# Shaping a nanobody interface on the quinol monooxygenase YgiN

A glutamate on a helix of YgiN, a quinol monooxygenase from Rhizobium, offers both its side chain and its backbone to the CDR2 loop of the nanobody studied here. Nearby, CDR3 reaches a hydrophobic patch between helix and strands, while CDR1 lies along the target's N-terminal region. All structures and outcomes described here are predictions from models, and none has been checked by experiment.

Target sequence: MATNNNETAALAPTTYFIKFKVKPGKNADFEKAIGEVMDGVREKETGNVYCDLLRFPEDHQTYAIVERFKDVEASAIHAEGEHIETFKAAILKNDLLDGPPEVQDLAFIRSK

Starting nanobody: QVQLQESGGGLVQAGGSLRLSCTASGRTYGILSMGWFRQAPGKDREFVAAIYLLSGKTDNAGSVKGRFTISRDNAKNTVYLQMNSLKPEDTAVYYCAAGRGPFVWSVEYYRYWGQGTQVTVSS

Computed backbone of the complex, before any changes:
Amino acid sequence: MATNNNETAALAPTTYFIKFKVKPGKNADFEKAIGEVMDGVREKETGNVYCDLLRFPEDHQTYAIVERFKDVEASAIHAEGEHIETFKAAILKNDLLDGPPEVQDLAFIRSK
Amino acid sequence: QVQLQESGGGLVQAGGSLRLSCTASGRTYGILSMGWFRQAPGKDREFVAAIYLLSGKTDNAGSVKGRFTISRDNAKNTVYLQMNSLKPEDTAVYYCAAGRGPFVWSVEYYRYWGQGTQVTVSS
């Protein structure tokens, strides 16, 4: 899929906000599992621009990832990554989440 | 806006086969994956299979692994679900879905859904 259309490229999913509701007592296990994803991103994904793990200050069971990829191919590589499959297995085996992740893709506008 | 159109459902005897198709139209450039979910009466929508459109890598639910195969034809914006060795438990409405990010096994990942096609497997 090769396109040089700037309007099409601007609509490509390259920036994500993802929320995780973590079950009580599972915070440390969740942080370990998502940290391994983030280590994989750092070590293997040259197309990642940033990937930050955050937690809501008044709801310690809700975490967020904010992340950006340089292009749609980098987003696809991340989505297919073995560390995502490992994370899927970990959240299911250890029953880490209170419901599925909430995924929102966002259009990148600018950075400083 | 993306529109999804399923086809290929119907009635089939246990042990038989069906092939479902789903064609995407509209603003499809940013779709990273497509998948199939199913819903039996009185149950929640459940993941069946998904395919990553760039690489062709697939993910299958354990209950259908080895029997169902998802594939794609990117030139036609179409994905297929080949369903072999069908069982009465496979009876459900099958929904095509398309998404723009990771977690292809999660119902909440998918932004776009077809209207569904009925598959009925008689014993």

Numbering is sequential along each chain and follows no antibody scheme. Each variant carries one substitution in the nanobody and is compared with the current lead, initially the starting design. A substitution is carried forward only if it improves on that lead.

## The hydrophobic patch and the strand contacts

F103W enlarges a CDR3 phenylalanine that nestles among the target's I18, F20, F87, P101 and V103. The substitution is predicted to weaken binding. Tryptophan keeps most of these neighbours but loses I18, and the nanobody moves, giving up contacts with the target's L11, P13 and P100. The larger ring probably cannot settle into the same space without displacing the rest of the interface.

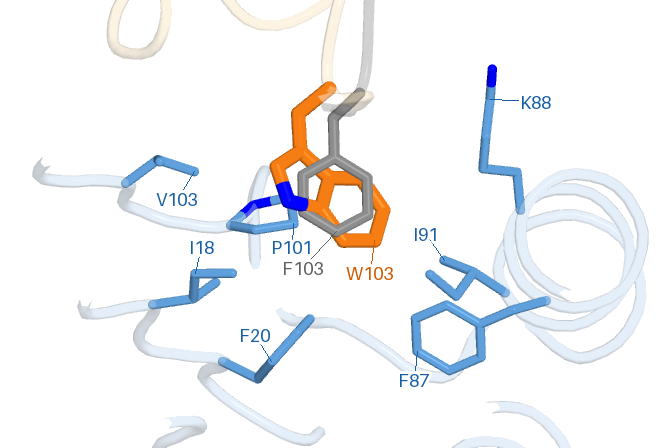
F103W beside the target's I18, F20, F87, P101 and V103, with the old side chain in gray, the new one in orange and target residues in blue. Throughout, dashed lines are the polar contacts of just the one model drawn; the discussion ignores those that don't recur across predictions.

R100S shortens a busy CDR3 arginine, which forms a salt bridge with the target's D105, hydrogen-bonds to the L11 backbone, rests against P13 and uses its own backbone to bond with Y16. The modelled interaction gets weaker. Serine retains the P13 contact and the backbone bond to Y16, but reaches neither L11 nor D105. Those lost links, which call for a long polar side chain, are the likely cost.

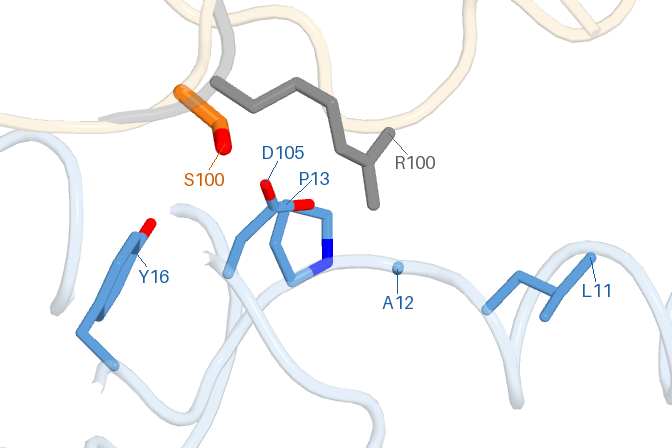
R100S with the target's L11, P13, Y16 and D105.

## The helical face and the rim of the site

In CDR2, Y52 lies against the target's A79 and E80 and donates a hydrogen bond to the A79 backbone. Removing its hydroxyl with Y52F is predicted to be damaging. The ring still meets both residues, but the bond is gone, the nanobody sits differently, and CDR1 loses touch with the target's T8, L11 and P13. The hydroxyl seems to help hold the whole binder in register.

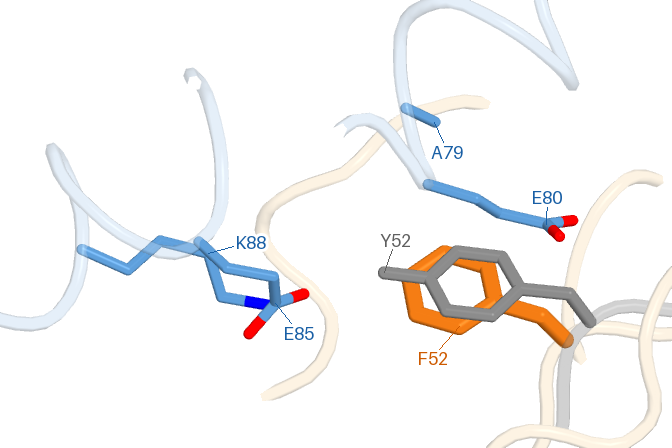
Y52F near the target's A79 and E80.

R111Q removes the charge from another CDR3 arginine paired with the target's D105. Binding is predicted to weaken. Glutamine only grazes the target's V103, and the nanobody's R100 also loses its bond to the L11 backbone. A neutral amide appears to be a poor replacement for a cation beside this aspartate.

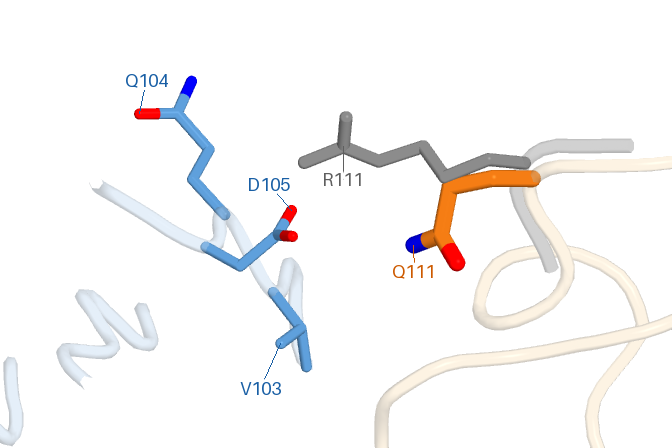
R111Q next to the target's V103, Q104 and D105.

L54N puts a polar side chain in place of a CDR2 leucine that leans on the target's A76. The change is predicted to be tolerated, with no clear gain, and is not kept. Asparagine makes the same contact, suggesting that leucine's hydrophobicity contributes little here.

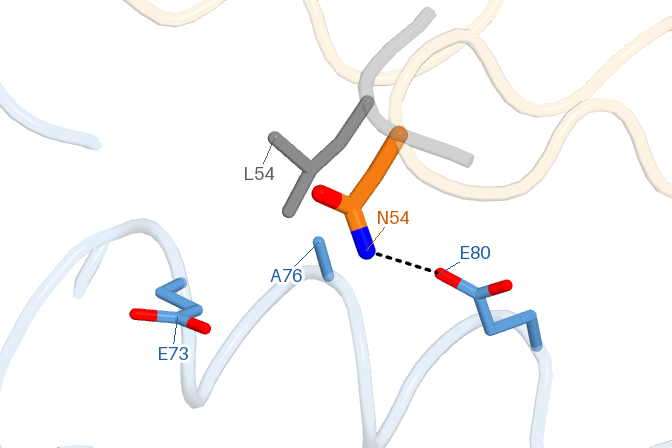
L54N with the target's E73, A76 and E80.

G30A adds a methyl group to a CDR1 glycine that just brushes the target's P13. The modelled interaction becomes weaker. No reliable binding arrangement emerges for this variant, so its contacts cannot explain the loss. Glycine can adopt backbone angles that are unfavorable for other residues, and the loop may depend on that freedom.

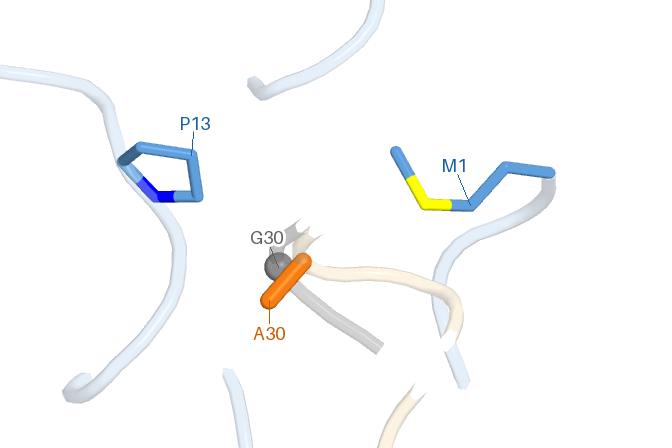
G30A with the target's M1 and P13.

L54F tries an aromatic ring at the CDR2 position facing the target's A76. Predicted binding is essentially unchanged, and the current lead stays. Phenylalanine extends to the target's V72, and the nanobody's Y29 picks up L11. The position evidently has room, but extra nonpolar contact alone seems to earn nothing.

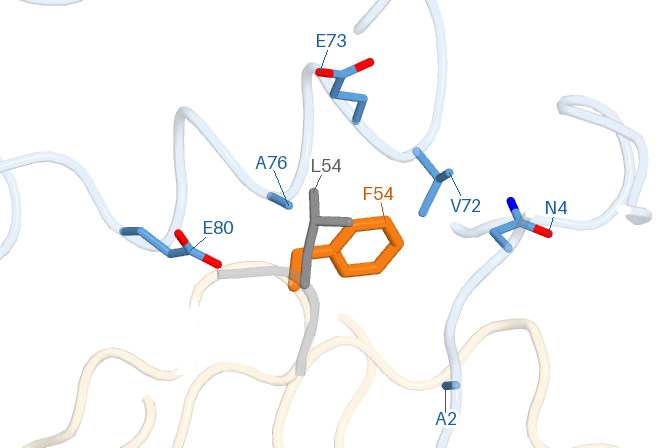
L54F near the target's V72, E73 and A76.

L32W brings a bulky ring to a CDR1 leucine lodged between the target's P13 and S75. It is predicted to be severely damaging. The model cannot place this variant on the target with confidence, so any explanation is tentative, but a space that suits leucine may be too tight for tryptophan.

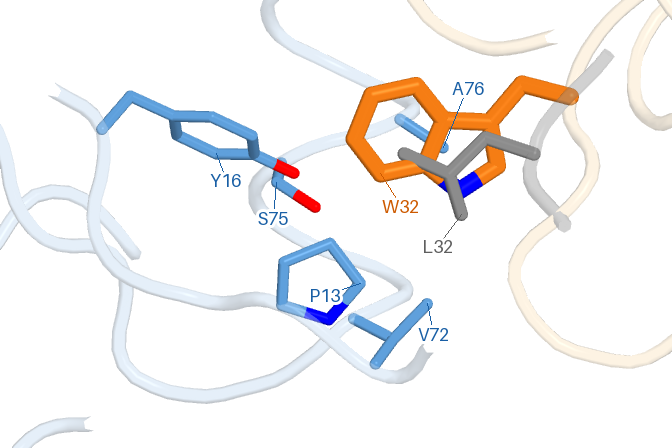
L32W among the target's P13, Y16, V72, S75 and A76.

R111K exchanges one positive side chain for another at the salt bridge with the target's D105. The modelled interaction holds about level, so the substitution is not adopted. Lysine preserves the bridge, although the nanobody's R27 and R100 lose some packing. Set beside the glutamine variant, this suggests that charge matters more here than the exact shape that carries it.

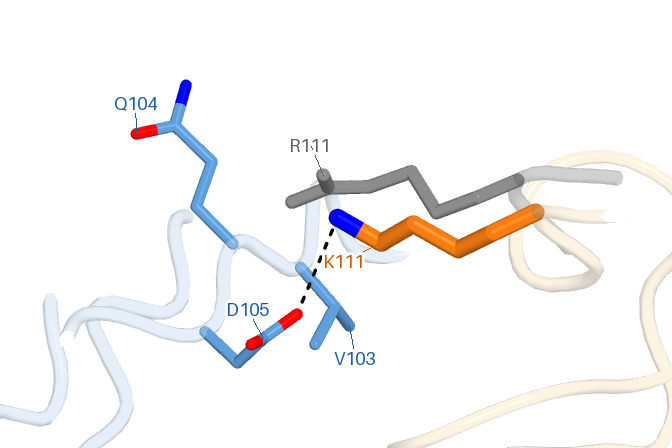
R111K beside the target's V103, Q104 and D105.

## Loop positions bordering the interface

G30I places a branched hydrophobic side chain on the CDR1 glycine that skims the target's P13. This is predicted to weaken binding. Isoleucine finds no lasting partner on the target, so it probably restricts the loop while offering nothing in return.

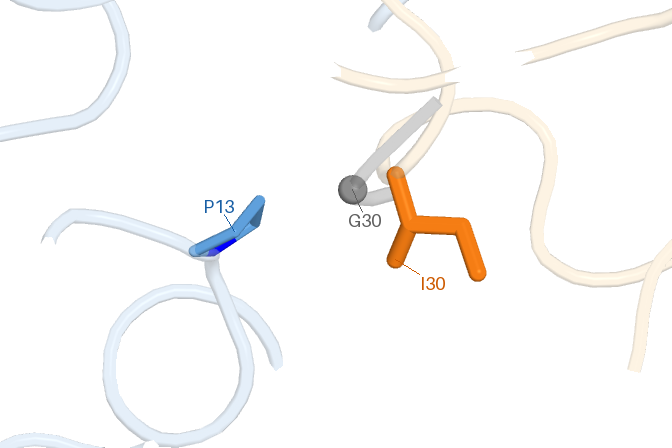
G30I near the target's P13.

Y109N replaces a CDR3 tyrosine that has no consistent contact with the target. The modelled interaction gets much stronger, and this variant becomes the current lead. Asparagine itself only brushes the target's V103, and the notable changes lie elsewhere. The nanobody's L54 and S55 gain backbone hydrogen bonds with the target's E80, its P102 meets H78, and its D59 no longer sits close to the like-charged E85. The effect therefore looks indirect: removing the ring may let the loops seat better, though the contacts do not show how.

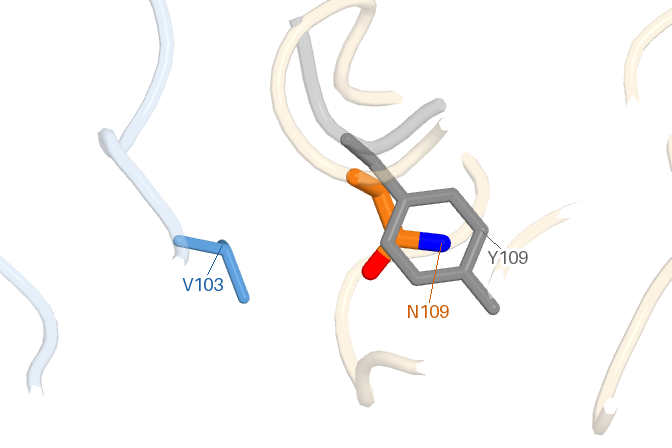
Y109N next to the target's V103.

G30S, made on the new lead, gives a small polar side chain to the glycine, which now lightly touches the target's P13 and V72. Predicted binding weakens sharply. Serine keeps only a faint contact with P13. The nanobody's F103 gains the target's K88, but its L54 loses the backbone bond to E80 and its P102 parts from Y16 and H78. With alanine, isoleucine and serine all faring poorly, the simplest inference is that this loop needs glycine's flexibility or small size.

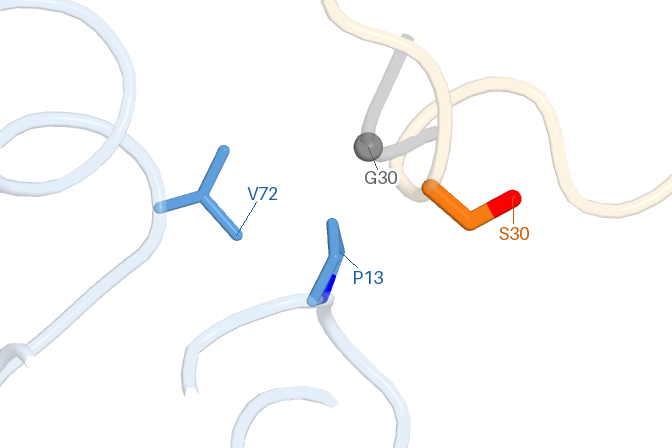
G30S with the target's P13 and V72.

## Charged partners on the helix and strand

L54R introduces a positive charge where leucine now contacts the target's A76 and E80 and forms a backbone hydrogen bond with E80. The substitution is predicted to be advantageous, and it joins Y109N in the current lead. The backbone bond is no longer seen, but arginine forms salt bridges with both E73 and E80 while lying along A76 and I77. Asparagine and phenylalanine, tried on the starting design, made no difference here, so the gain most likely comes from a long cation reaching the flanking glutamates.

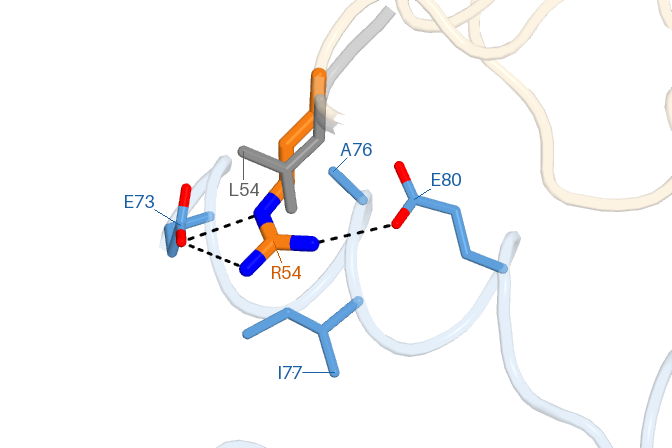
L54R among the target's E73, A76, I77 and E80.

R100F sets an aromatic ring in place of the CDR3 arginine that links the target's L11, P13, Y16 and D105. The modelled interaction weakens. Phenylalanine still touches P13 and D105 and keeps the backbone bond to Y16, and the nanobody's R111 gains a bond to the D105 backbone. As with serine, however, this position loses its salt bridge and its hydrogen bond to L11. Filling the space is apparently no substitute for arginine's polar tip.

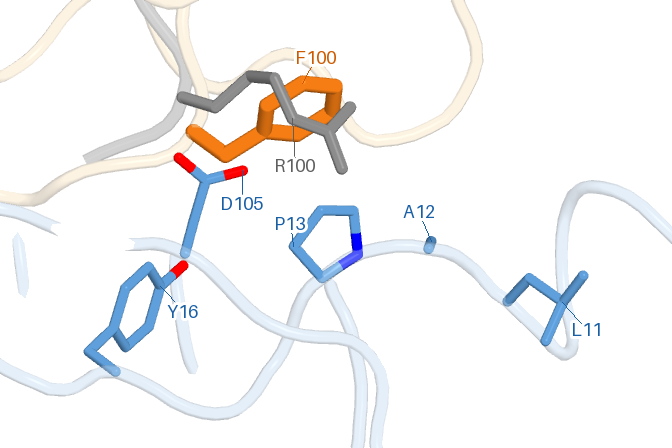
R100F with the target's L11, P13, Y16 and D105.

## The core of the interface

W105T shrinks a CDR3 tryptophan that covers the target's I84, K88 and I91. A large loss of binding is predicted. Threonine makes no sustained contact, and the nanobody slides into a different position. Its Y52 and P102 find the target's K88, but its Y52 loses packing with A79 and its R54 with E80. The broad indole probably serves as an anchor on this helix, a job too big for a short side chain.

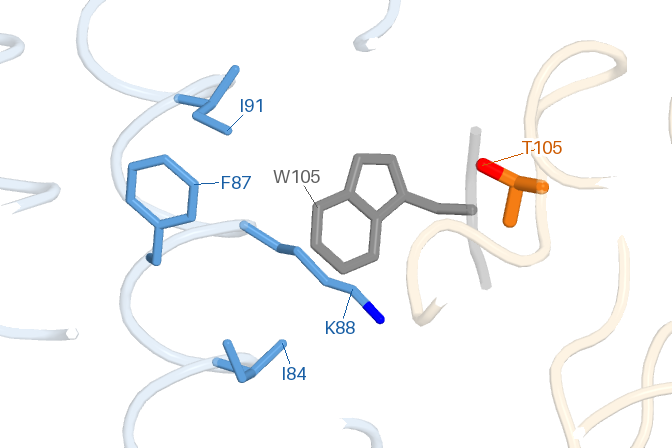
W105T facing the target's I84, F87, K88 and I91.

G101W puts the largest side chain on a CDR3 glycine that passes lightly over the target's Y16, A79 and V103. The modelled interaction gets far weaker. Tryptophan reaches Y16, I18, E67, H78 and V103, yet the nanobody is displaced, and its R54 loses packing with I77 and E80. The ring seems to act as a wedge, making local contacts at the expense of the overall fit.

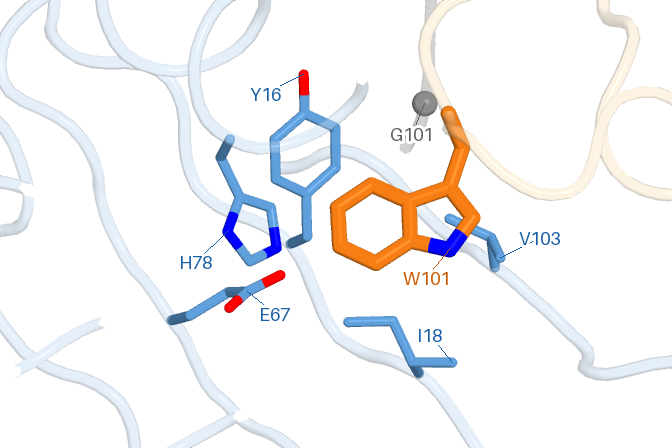
G101W among the target's Y16, I18, E67, H78 and V103.

Y52R replaces the CDR2 tyrosine that rests on the target's A79 and E80 and bonds to the A79 backbone. It is predicted to be highly damaging. Arginine keeps that hydrogen bond and adds a salt bridge with E85, but it no longer lies against A79, and the nanobody's D59 again comes close to the like-charged E85. Phenylalanine kept the ring without the bond and arginine keeps the bond without the ring, so the position probably needs both.

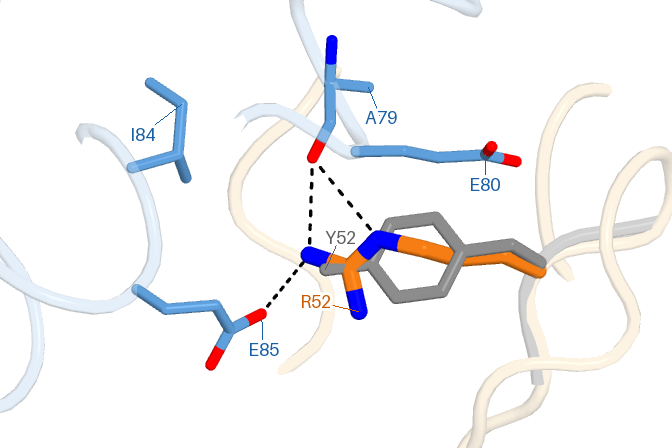
Y52R near the target's A79, E80, I84 and E85.

L32E puts a negative charge on the CDR1 leucine, which in the current lead contacts the target's P13, S75 and A76. This is predicted to weaken binding greatly. Glutamate hydrogen-bonds to Y16, S75 and the A76 backbone, but loses P13. The salt bridges from the nanobody's R54 to E80 and from its K57 to E85 also disappear. The new bonds may not repay the cost of partly burying a charge. Taken with the tryptophan result, this points to a need for a medium-sized nonpolar residue.

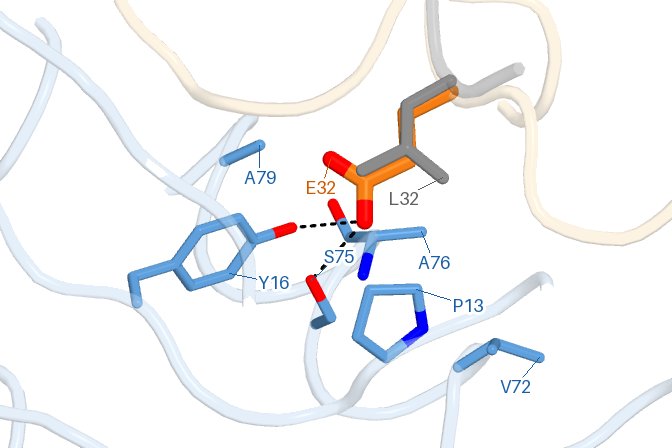
L32E with the target's P13, Y16, S75 and A76.

P102R replaces a CDR3 proline tucked against the target's Y16, H78 and A79. The modelled interaction becomes much weaker. Arginine forms a salt bridge with E67 and hydrogen bonds with S75, but the H78 contact goes, and the nanobody's L32 loses its hold on S75 and A76. The long side chain may crowd its CDR1 neighbour, and the loop probably misses proline's rigidity.

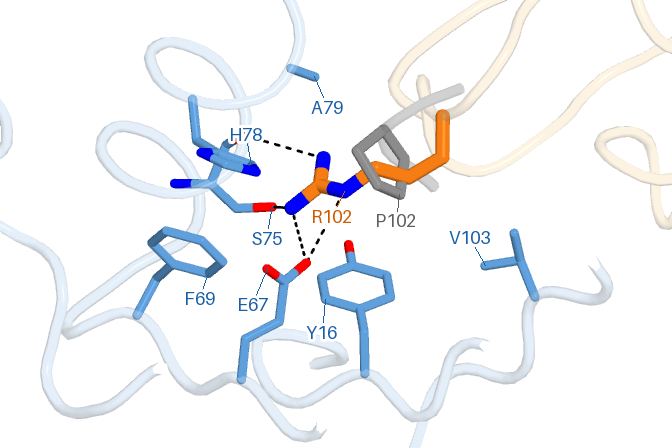
P102R among the target's Y16, E67, S75, H78 and A79.

## What this target asks of a binder

The best design overall carries L54R/Y109N. Its interface is modelled with confidence, and it is predicted to bind much more strongly than the starting nanobody.

Final sequence: QVQLQESGGGLVQAGGSLRLSCTASGRTYGILSMGWFRQAPGKDREFVAAIYLRSGKTDNAGSVKGRFTISRDNAKNTVYLQMNSLKPEDTAVYYCAAGRGPFVWSVENYRYWGQGTQVTVSS

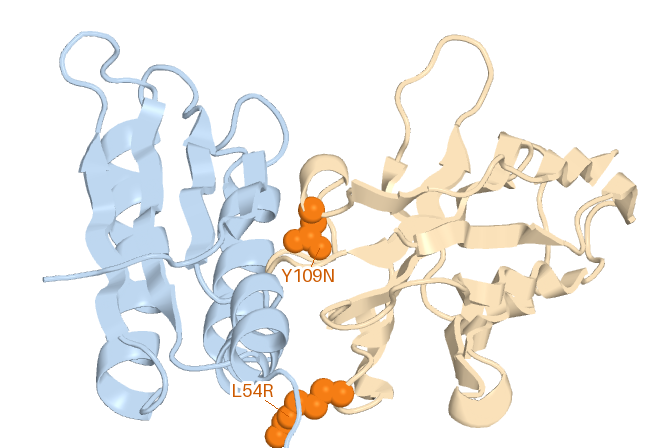
The final complex, with the target in pale blue, the nanobody in pale orange and the side chains changed by L54R/Y109N as orange spheres.

The predictions favor a closely fitted hydrophobic core. In the nanobody, that means F103 against the target's I18, F20 and F87, W105 across I84, K88 and I91, and a compact P102 beside Y16, H78 and A79. The binder's L32 suits the gap between P13 and S75, and its Y52 supplies both a ring and a hydroxyl at A79.

Around this core, the models favor long, positive side chains facing the target's acidic residues: R54 for E73 and E80, and R100 for D105. A cation at binder position 111 also helps in the starting design, although its salt bridge is not among the final design's main contacts. At binder position 109, asparagine is strongly preferred to tyrosine, apparently through an indirect effect.

The predictions argue against replacing the nanobody's G30, adding bulk at its positions 32, 101 and 103, shrinking its W105, or putting charged residues at positions 32, 52 and 102. Several such variants make new contacts and still fare poorly, so each new contact has to be weighed against what it disturbs elsewhere in the interface.